Scientist: This site mixes greasy side chains with charged and polar ones, so a binder must cover the former without stranding the latter away from water. The target is an archaeal 3,4-dihydroxy-2-butanone 4-phosphate synthase.

Target sequence: MGGSCDVDAKLTDGLSAACEALRTGEPLLLYDAPGREGETDIIFAAQHATPDRVRLLRQRGGGLVFIAVVYSAAQRLGLPFMDAVLNSAAADYPALAGLKAHDLPYDSRSSFSLWLNARDTYTGITDRDRARTVSAFSELVAAELEPDAARLLLGEQFRSPGHVPVCVAHPDGLVGRQGHTELMVALVAMAGLPPVALGCEMLADDGGRLPPEAAVAWAKAGGHPFLEGHEIVAAWVASA

Starting binder, 70 residues: SEEQAEYDRAVIAMLEMFLEDSEIELEEKERARLGLPPKYGKPGESKLSEEELEALIEIYREALEALYAK

Predicted structure:
């Protein structure tokens, strides 16, 4: 008697709570995996970005406040991986050829694209301005415009460089990479939302990453879900 | 097709990695419960229960079995 089809019901009380947090604009903690970065990020669905939520990320995360977006949306918007930009520019700026991130200790490639500011922000760095950049980006993705219109509007509404990095999920999604970027957008999509997430790494006062036991303690104190990447991958397998 | 075979190999690689990771985490939780020192040089970091890890392992094994049969 195979039990493979009841995975979500048994393993994913945490998954169900995480999807609900995303839908309601509450924070969720996402730990990738012990065999990977072993980091916990605080996550919101990007459509729910507010100054208060960016402040929470700044104060409790302390890492980068970034957007994660699915590859198809980035492709529609014309947003490249940063390594492609650097490779393209190396003919004019030869030093860039030496900067390739081929030697990452935990991954074969970077998910970084460009940094953005919405044009209707001031400095771009404040909680208010970063929240505006994130929410404006989420609105643009959610509009699902044809590529030509999407790319024109991206240039009309945003400038680069900026203060909000965009991370683009692998073209093959979770199969291609199991980093926070891919996990976050997979989870947001499972929640039935536009596939854009707002995230920030949780850092410790000792200069390292926050240990997962401390992240779980904070989550429990605030009533927030804590989810591991294993739960997302297992749900993906069950849905296939 | 060649593209599908490449995709299936990538899926297998992902699942094998997550299976091994979950098996290590389960063993470390069992050892901690029994008062034994970590086997793999450091304590497991997963916050999933032994029951939850066992369920994950079953999912990964069943999916791998189906893919290996292809």
């Amino acid at each position: 008697m195979g039990g493979s089809c009841d995975v979500d019901a048994k393993l994913t009380d945490g998954l169900s709570a995480a999807c609900e947090a995303l839908r309601t604009g509450e924070p969720l903690l996402l730990y990738d995996a012990p065999g990977r970065e072993g980091e916990t990020d605080i996550i919101f669905a990007a459509q729910h970005a507010t100054p208060d939520r960016v402040r929470l990320l700044r104060q409790r995360g302390g890492g980068l406040v970034f957007i994660a977006v699915v590859y198809s949306a980035a492709q529609r918007l014309g947003l490249p991986f940063m390594d492609a930009v650097l490779n393209s520019a190396a003919a004019d700026y030869p030093a860039l050829a030496g900067l390739k991130a081929h030697d990452l200790p935990y991954d074969s490639r970077s998910s970084f694209s460009l940094w953005l500011n919405a044009r209707d922000t001031y400095t771009g760095i404040t909680d208010r301005d970063r929240a505006r950049t994130v929410s404006a980006f989420s609105e643009l993705v959610a509009a699902e415009l044809e590529p030509d219109a999407a790319r024109l509007l991206l240039g009309e509404q945003f400038r680069s460089p900026g203060h909000v990095p965009v991370c683009v999920a692998h073209p093959d999604g979770l199969v291609g990479r199991q980093g926070h970027t891919e996990l976050m957008v997979a989870l947001v999509a499972m929640a039935g939302l536009p596939p854009v997430a707002l995230g920030c790494e949780m850092l410790a006062d000792d200069g390292g990453r926050l240990p997962p036991e401390a992240a779980v303690a904070w989550a429990k104190a605030g009533g927030h879900p804590f989810l591991e990447g294993h739960e997302i991958v297992a749900a993906w397998v069950a849905s296939a | 097709s060649e593209e599908q075979a490449e995709y299936d190999r990538a899926v297998i690689a992902m699942l094998e990695m997550f299976l091994e990771d979950s098996e290590i985490e389960l063993e470390e939780k069992e050892r901690a419960r029994l008062g034994l020192p970590p086997k793999y040089g450091k304590p497991g970091e997963s916050k999933l229960s032994e029951e939850e890890l066992e369920a994950l392992i079953e999912i990964y094994r069943e999916a791998l079995e189906a893919l290996y049969a292809k």

Colleague: All structures and outcomes here are model predictions, and experiments might disagree. The binder's two helices lie against the target helix running from His230 to Ala238, while its connecting loop meets the target's Tyr31, Pro212 and Glu228.

Scientist: Is Y7I+F18R+E45Y+A55F neutral for binding?

Colleague: No, it's predicted to be detrimental. On the first helix, Arg18 forms a salt bridge with the target's Asp32 but gives up Gln178, and Ile7 loses Val175. In the loop, Tyr45 spreads over the target's Pro212 and Glu213, which the binder's Lys47 leaves. The bulkier Phe55 adds packing, but no single change can be blamed.

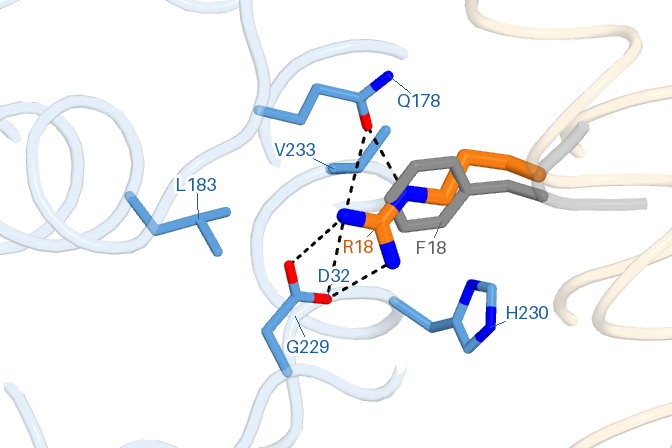
F18R near Asp32, Gln178 and His230, with the old side chain gray, the new one orange and target residues blue. These views use one predicted model apiece and draw its polar contacts as dashes; the text goes by what most predictions agree on, which may be fewer bonds.

Scientist: Does the I59W variant hold the target more tightly?

Colleague: Seemingly not; its predicted grip loosens. On the second helix, Ile59 touches the target's Ala234 and Val237. Tryptophan also reaches Val7, Asp8 and Ala238, but the binder's Tyr60 loses a hydrogen bond to His230, and loop packing thins. The large ring may push neighbors out of place.

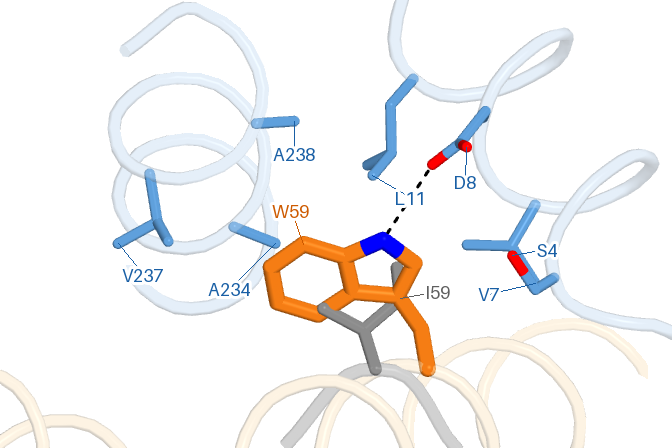
I59W with target Val7, Asp8, Ala234 and Val237.

Scientist: Would A10G+F18L+E45N+A63G make the binder better?

Colleague: Probably not; it's predicted to be worse. Leu18 loses the target's Gln178, and Asn45 loses Pro212. Both alanines only graze the target, but replacing them with flexible glycines could destabilize the helices.

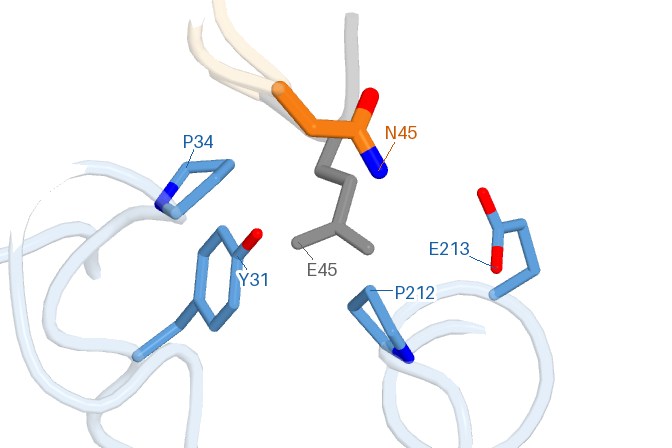
E45N with target Tyr31, Pro212 and Glu213.

Scientist: Choose one label for K47F: beneficial, detrimental or neutral.

Colleague: Beneficial, by prediction, and it becomes the running best. The loop's Lys47 lies against the target's Pro212, Glu213, Val216 and Phe226. Phenylalanine keeps that packing and the backbone hydrogen bond to Glu228, and adds Tyr31. The salt bridge to Glu213 goes, suggesting that this largely nonpolar patch values a ring above a charge.

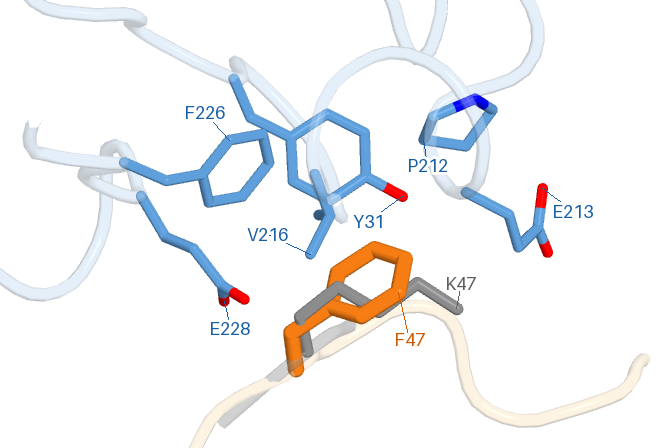
K47F among target Tyr31, Pro212, Val216 and Phe226.

Scientist: Will F18L+D21E+F47N+L56Q let the binder engage more strongly?

Colleague: No, far less strongly in the model, with no reliable placement on the target. Small, polar Asn47 replaces the ring covering the target's Tyr31 and Phe226. That is a plausible cause, though the other changes may contribute.

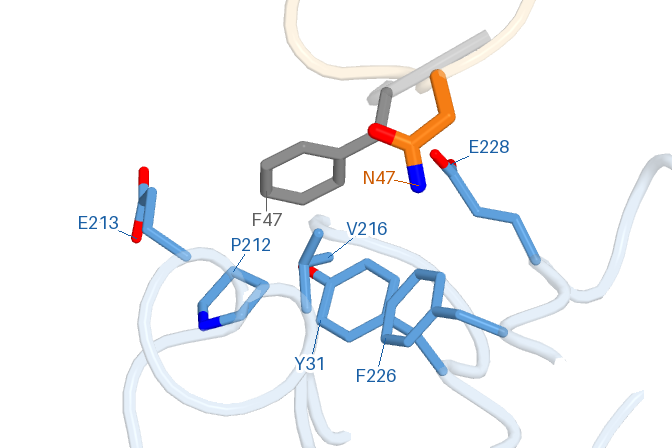
F47N with target Tyr31, Val216 and Phe226.

Scientist: Does M14F+F18V+E25I+G44Y gain or lose affinity against the running best?

Colleague: It gains predicted affinity and takes over as the running best. On the first helix, Met14 touches the target's Gln178, Val233 and Trp236; phenylalanine extends this to Leu174, Val175 and Val237. The smaller Val18 keeps only His230, while Ile25 and the loop's Tyr44 rest on Pro34. The binder shifts, perhaps seating the new ring among those nonpolar residues, but the credit belongs to the set.

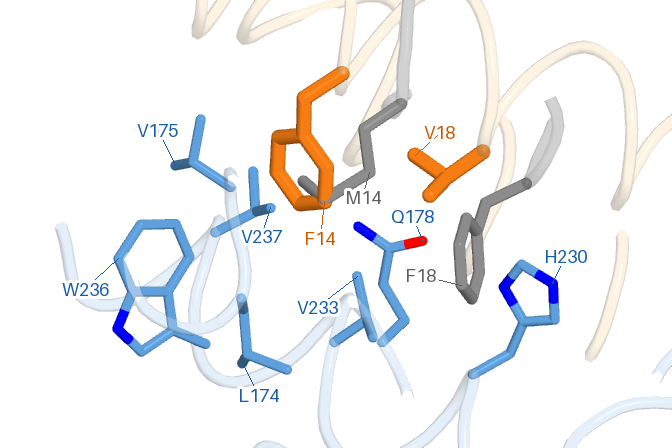
M14F+F18V with target Leu174, His230, Val233 and Trp236.

Scientist: Is F14Y+M17V+F47R+A63S a neutral variant?

Colleague: No, it's predicted to be severely detrimental, and its position becomes uncertain. Tyr14 adds a hydroxyl and Arg47 a charge where the binder's phenylalanines cover greasy surfaces. Either could be costly; positions 17 and 63 make only glancing contact beforehand.

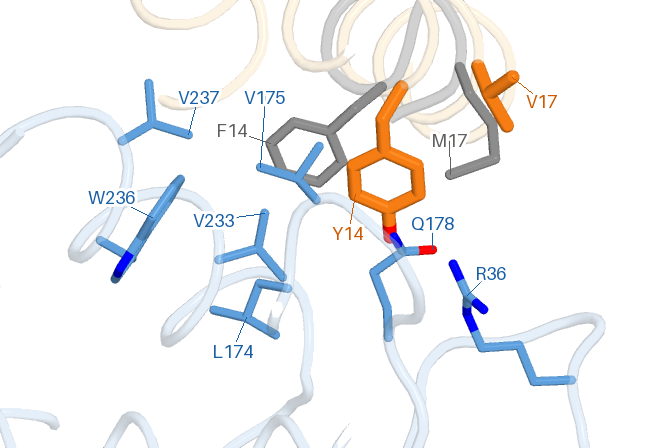
F14Y+M17V laid onto the earlier pose, near target Val175, Gln178 and Trp236.

Scientist: Does Y7T+L15K+S22P+I25V hold on more tightly?

Colleague: Seemingly not; its modelled grip loosens sharply, leaving no trustworthy pose. All the changes fall in the first helix. Lys15 puts a charge where leucine meets the target's Val237, and Pro22 could break the helix.

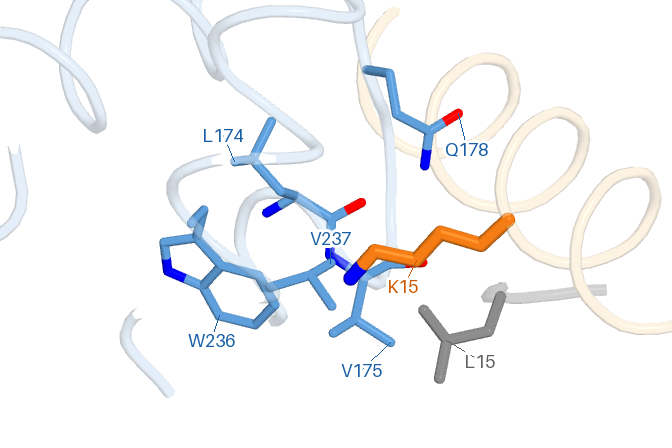
L15K laid onto the earlier pose, near target Trp236 and Val237.

Scientist: Would L56E improve the binder?

Colleague: Probably not; the prediction is worse. On the second helix, Leu56 nestles against the target's Leu11, His230 and Ala234. Glutamate hydrogen-bonds to His230 but abandons Leu11, and the binder's Tyr60 switches its bond to that histidine's backbone. The new bond apparently can't repay putting a charge in a partly greasy spot.

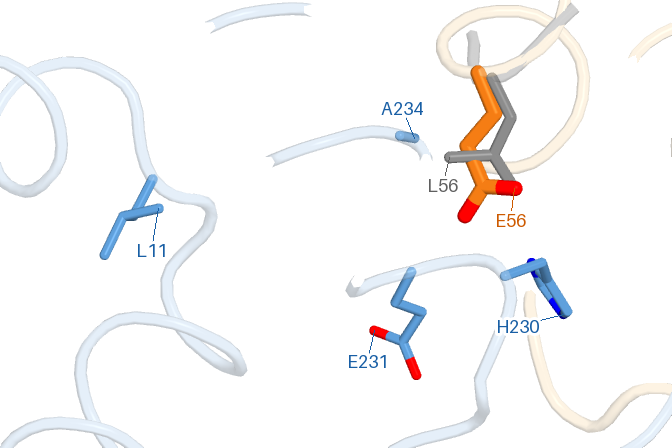
L56E with target Leu11, His230 and Ala234.

Scientist: Which label fits A10K: beneficial, detrimental or neutral?

Colleague: Neutral in the model, so it isn't kept. Ala10 just brushes the target's Val175. Lysine reaches Asp172 for a salt bridge, while the binder's Phe14 loses Trp236 and Tyr44 loses Pro34. These may cancel, and a salt bridge at an interface's edge often earns little.

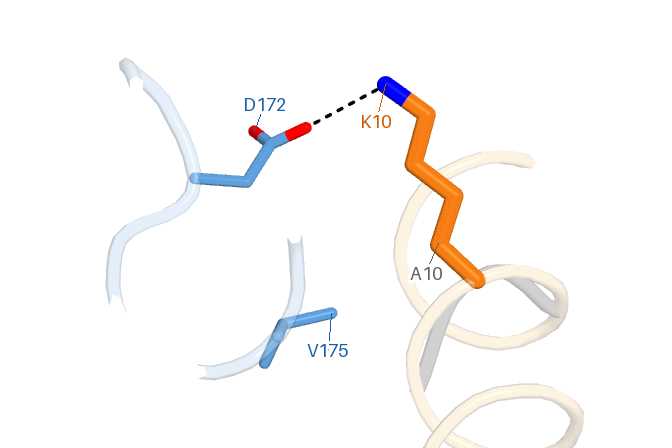
A10K with target Asp172 and Val175.

Scientist: Will D21L+E45Y+L56M+I59M strengthen engagement?

Colleague: No, predicted engagement is much weaker. Tyr45 removes a like-charge pairing with the target's Glu213, and Leu21 settles on His230. But Met56 leaves Leu11 and His230, the binder's Phe14 loses Val237, and Tyr60 loses its hydrogen bond. Flexible methionines may support the second helix's fit less well than branched residues.

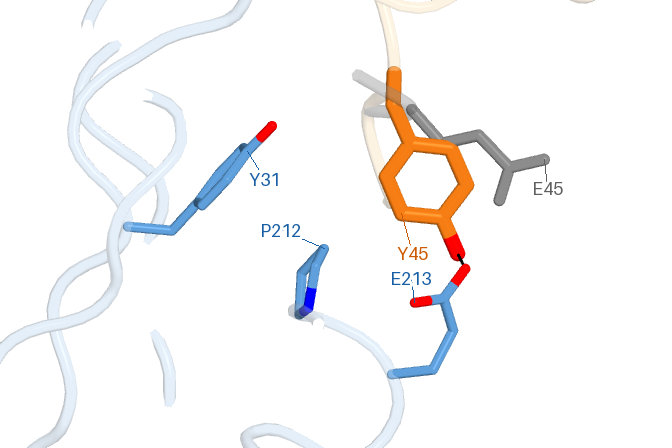
E45Y with target Tyr31, Pro212 and Glu213.

Scientist: Does Y7F+F14W+P43E+L56E gain or lose affinity?

Colleague: It loses a lot of predicted affinity. Trp14 keeps most of phenylalanine's partners but drops the target's Gln178. The binder shifts, and its Ile25 and Tyr44 come off Pro34. Tryptophan may be too large, though L56E, already unfavorable alone, clouds that reading.

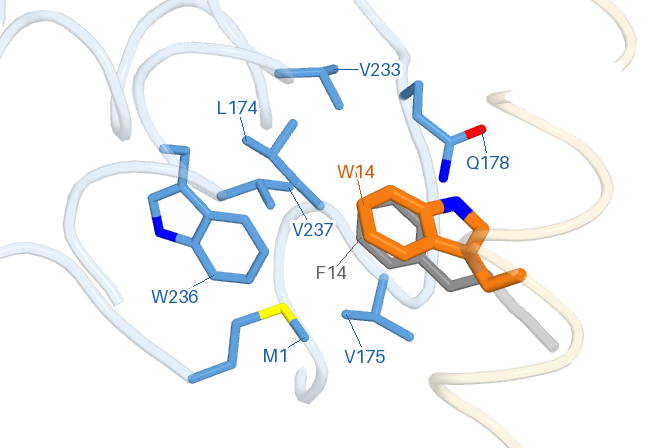
F14W with target Leu174, Gln178 and Trp236.

Scientist: Is F14Y+F47L+E58K+I59V neutral?

Colleague: No, it's predicted to be very detrimental, with no dependable pose. Leu47 and Val59 shrink side chains that cover the target's Phe226 and Val237, respectively. Tyr14 again appears in a heavy loss, but never alone, so its hydroxyl is only a suspect.

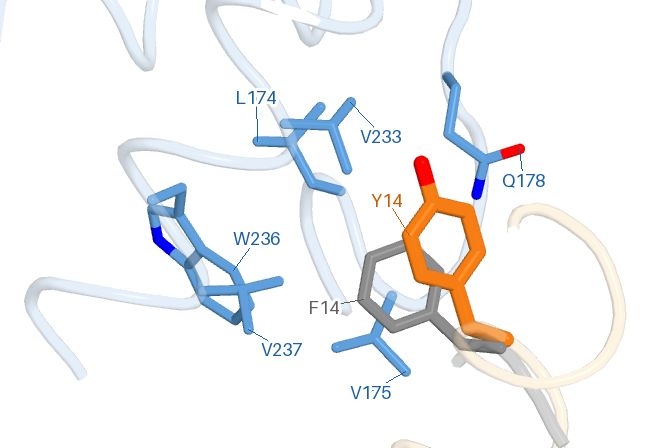
F14Y laid onto the earlier pose, among target Leu174, Val233 and Trp236.

Scientist: Does E52Y tighten the hold?

Colleague: Seemingly not; the predicted grip stays similar, and the running best stands. On the second helix, Glu52 skims the target's Leu11. Tyrosine lies against it and hydrogen-bonds to Glu231. The contacts don't explain why this brings no gain.

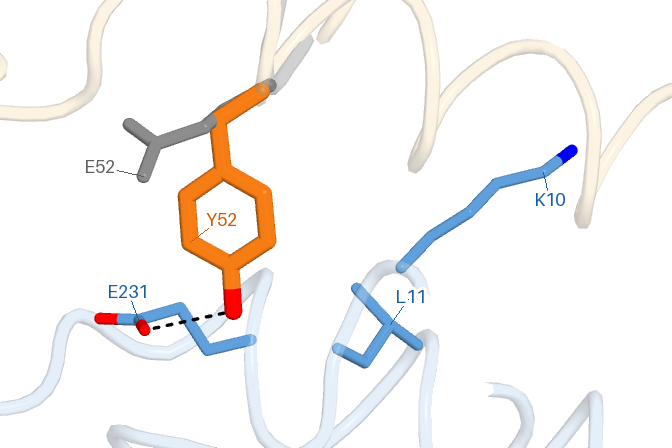
E52Y with target Lys10, Leu11 and Glu231.

Scientist: Would F14A+L15N+I25L+E58D make a better binder?

Colleague: Probably not; it's predicted to be far worse, and can't be placed with confidence. Ala14 removes the ring spanning the target's Leu174 to Val237 patch, and Asn15 makes its neighbor polar. Together they plausibly strip the first helix of its main nonpolar surface.

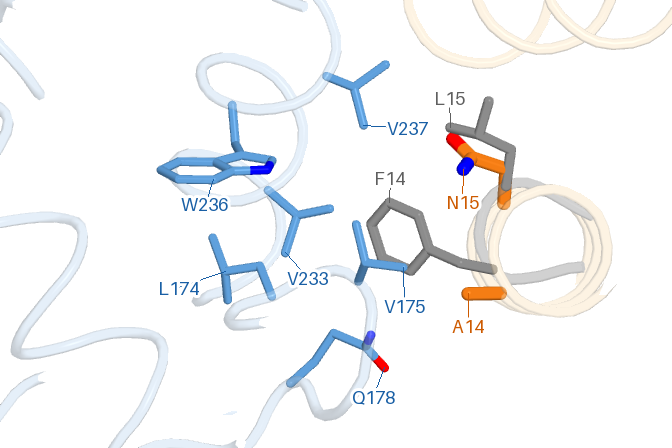
F14A+L15N with target Leu174, Trp236 and Val237.

Scientist: And the label for V18A: beneficial, detrimental or neutral?

Colleague: Detrimental, and strongly so in the prediction. Val18 presses on the target's His230, which alanine hardly reaches, and the binder's Phe14 loses Val237. That's a large effect for such a small trim, suggesting that valine helps position the whole first helix.

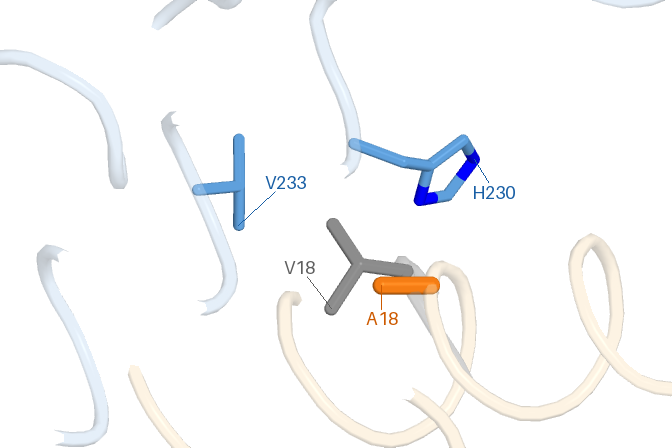
V18A with target His230 and Val233.

Scientist: Which design comes out best overall?

Colleague: The one combining K47F with M14F+F18V+E25I+G44Y. It's predicted to bind far better than the start, with a confidently modelled interface.

Final sequence: SEEQAEYDRAVIAFLEMVLEDSEIILEEKERARLGLPPKYGKPYESFLSEEELEALIEIYREALEALYAK

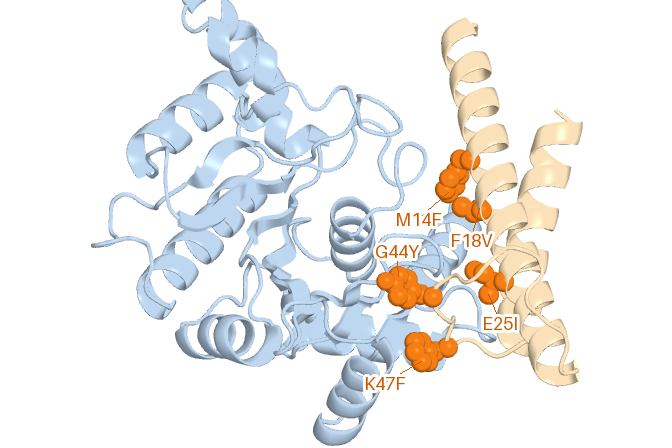
The final complex, with the target pale blue, the binder pale orange and side chains that differ from the start as orange spheres.

Scientist: So what does this target want from a binder?

Colleague: The predictions favor phenylalanine at two binder positions: 47, against the target's Tyr31, Pro212, Val216 and Phe226, and 14, against Leu174, Val175, Val233 and Trp236. Only the gain at 47 is shown by a single change.

Around these, they favor medium, branched, nonpolar side chains: Val18 on the target's His230, Leu56 by Leu11 and Ala234, and Ile59 on Val237. The best design also covers the target's Pro34 with Ile25 and Tyr44, and keeps hydrogen bonds from its loop to Tyr31 and Glu228, and from Tyr60 to His230.

They disfavor alanine at binder position 18, glutamate at 56 and tryptophan at 59. Less certainly, they warn against polar replacements for either phenylalanine, and against glycine or proline within the helices. Extra contacts at the edge, from positions 10 and 52, bring no predicted gain.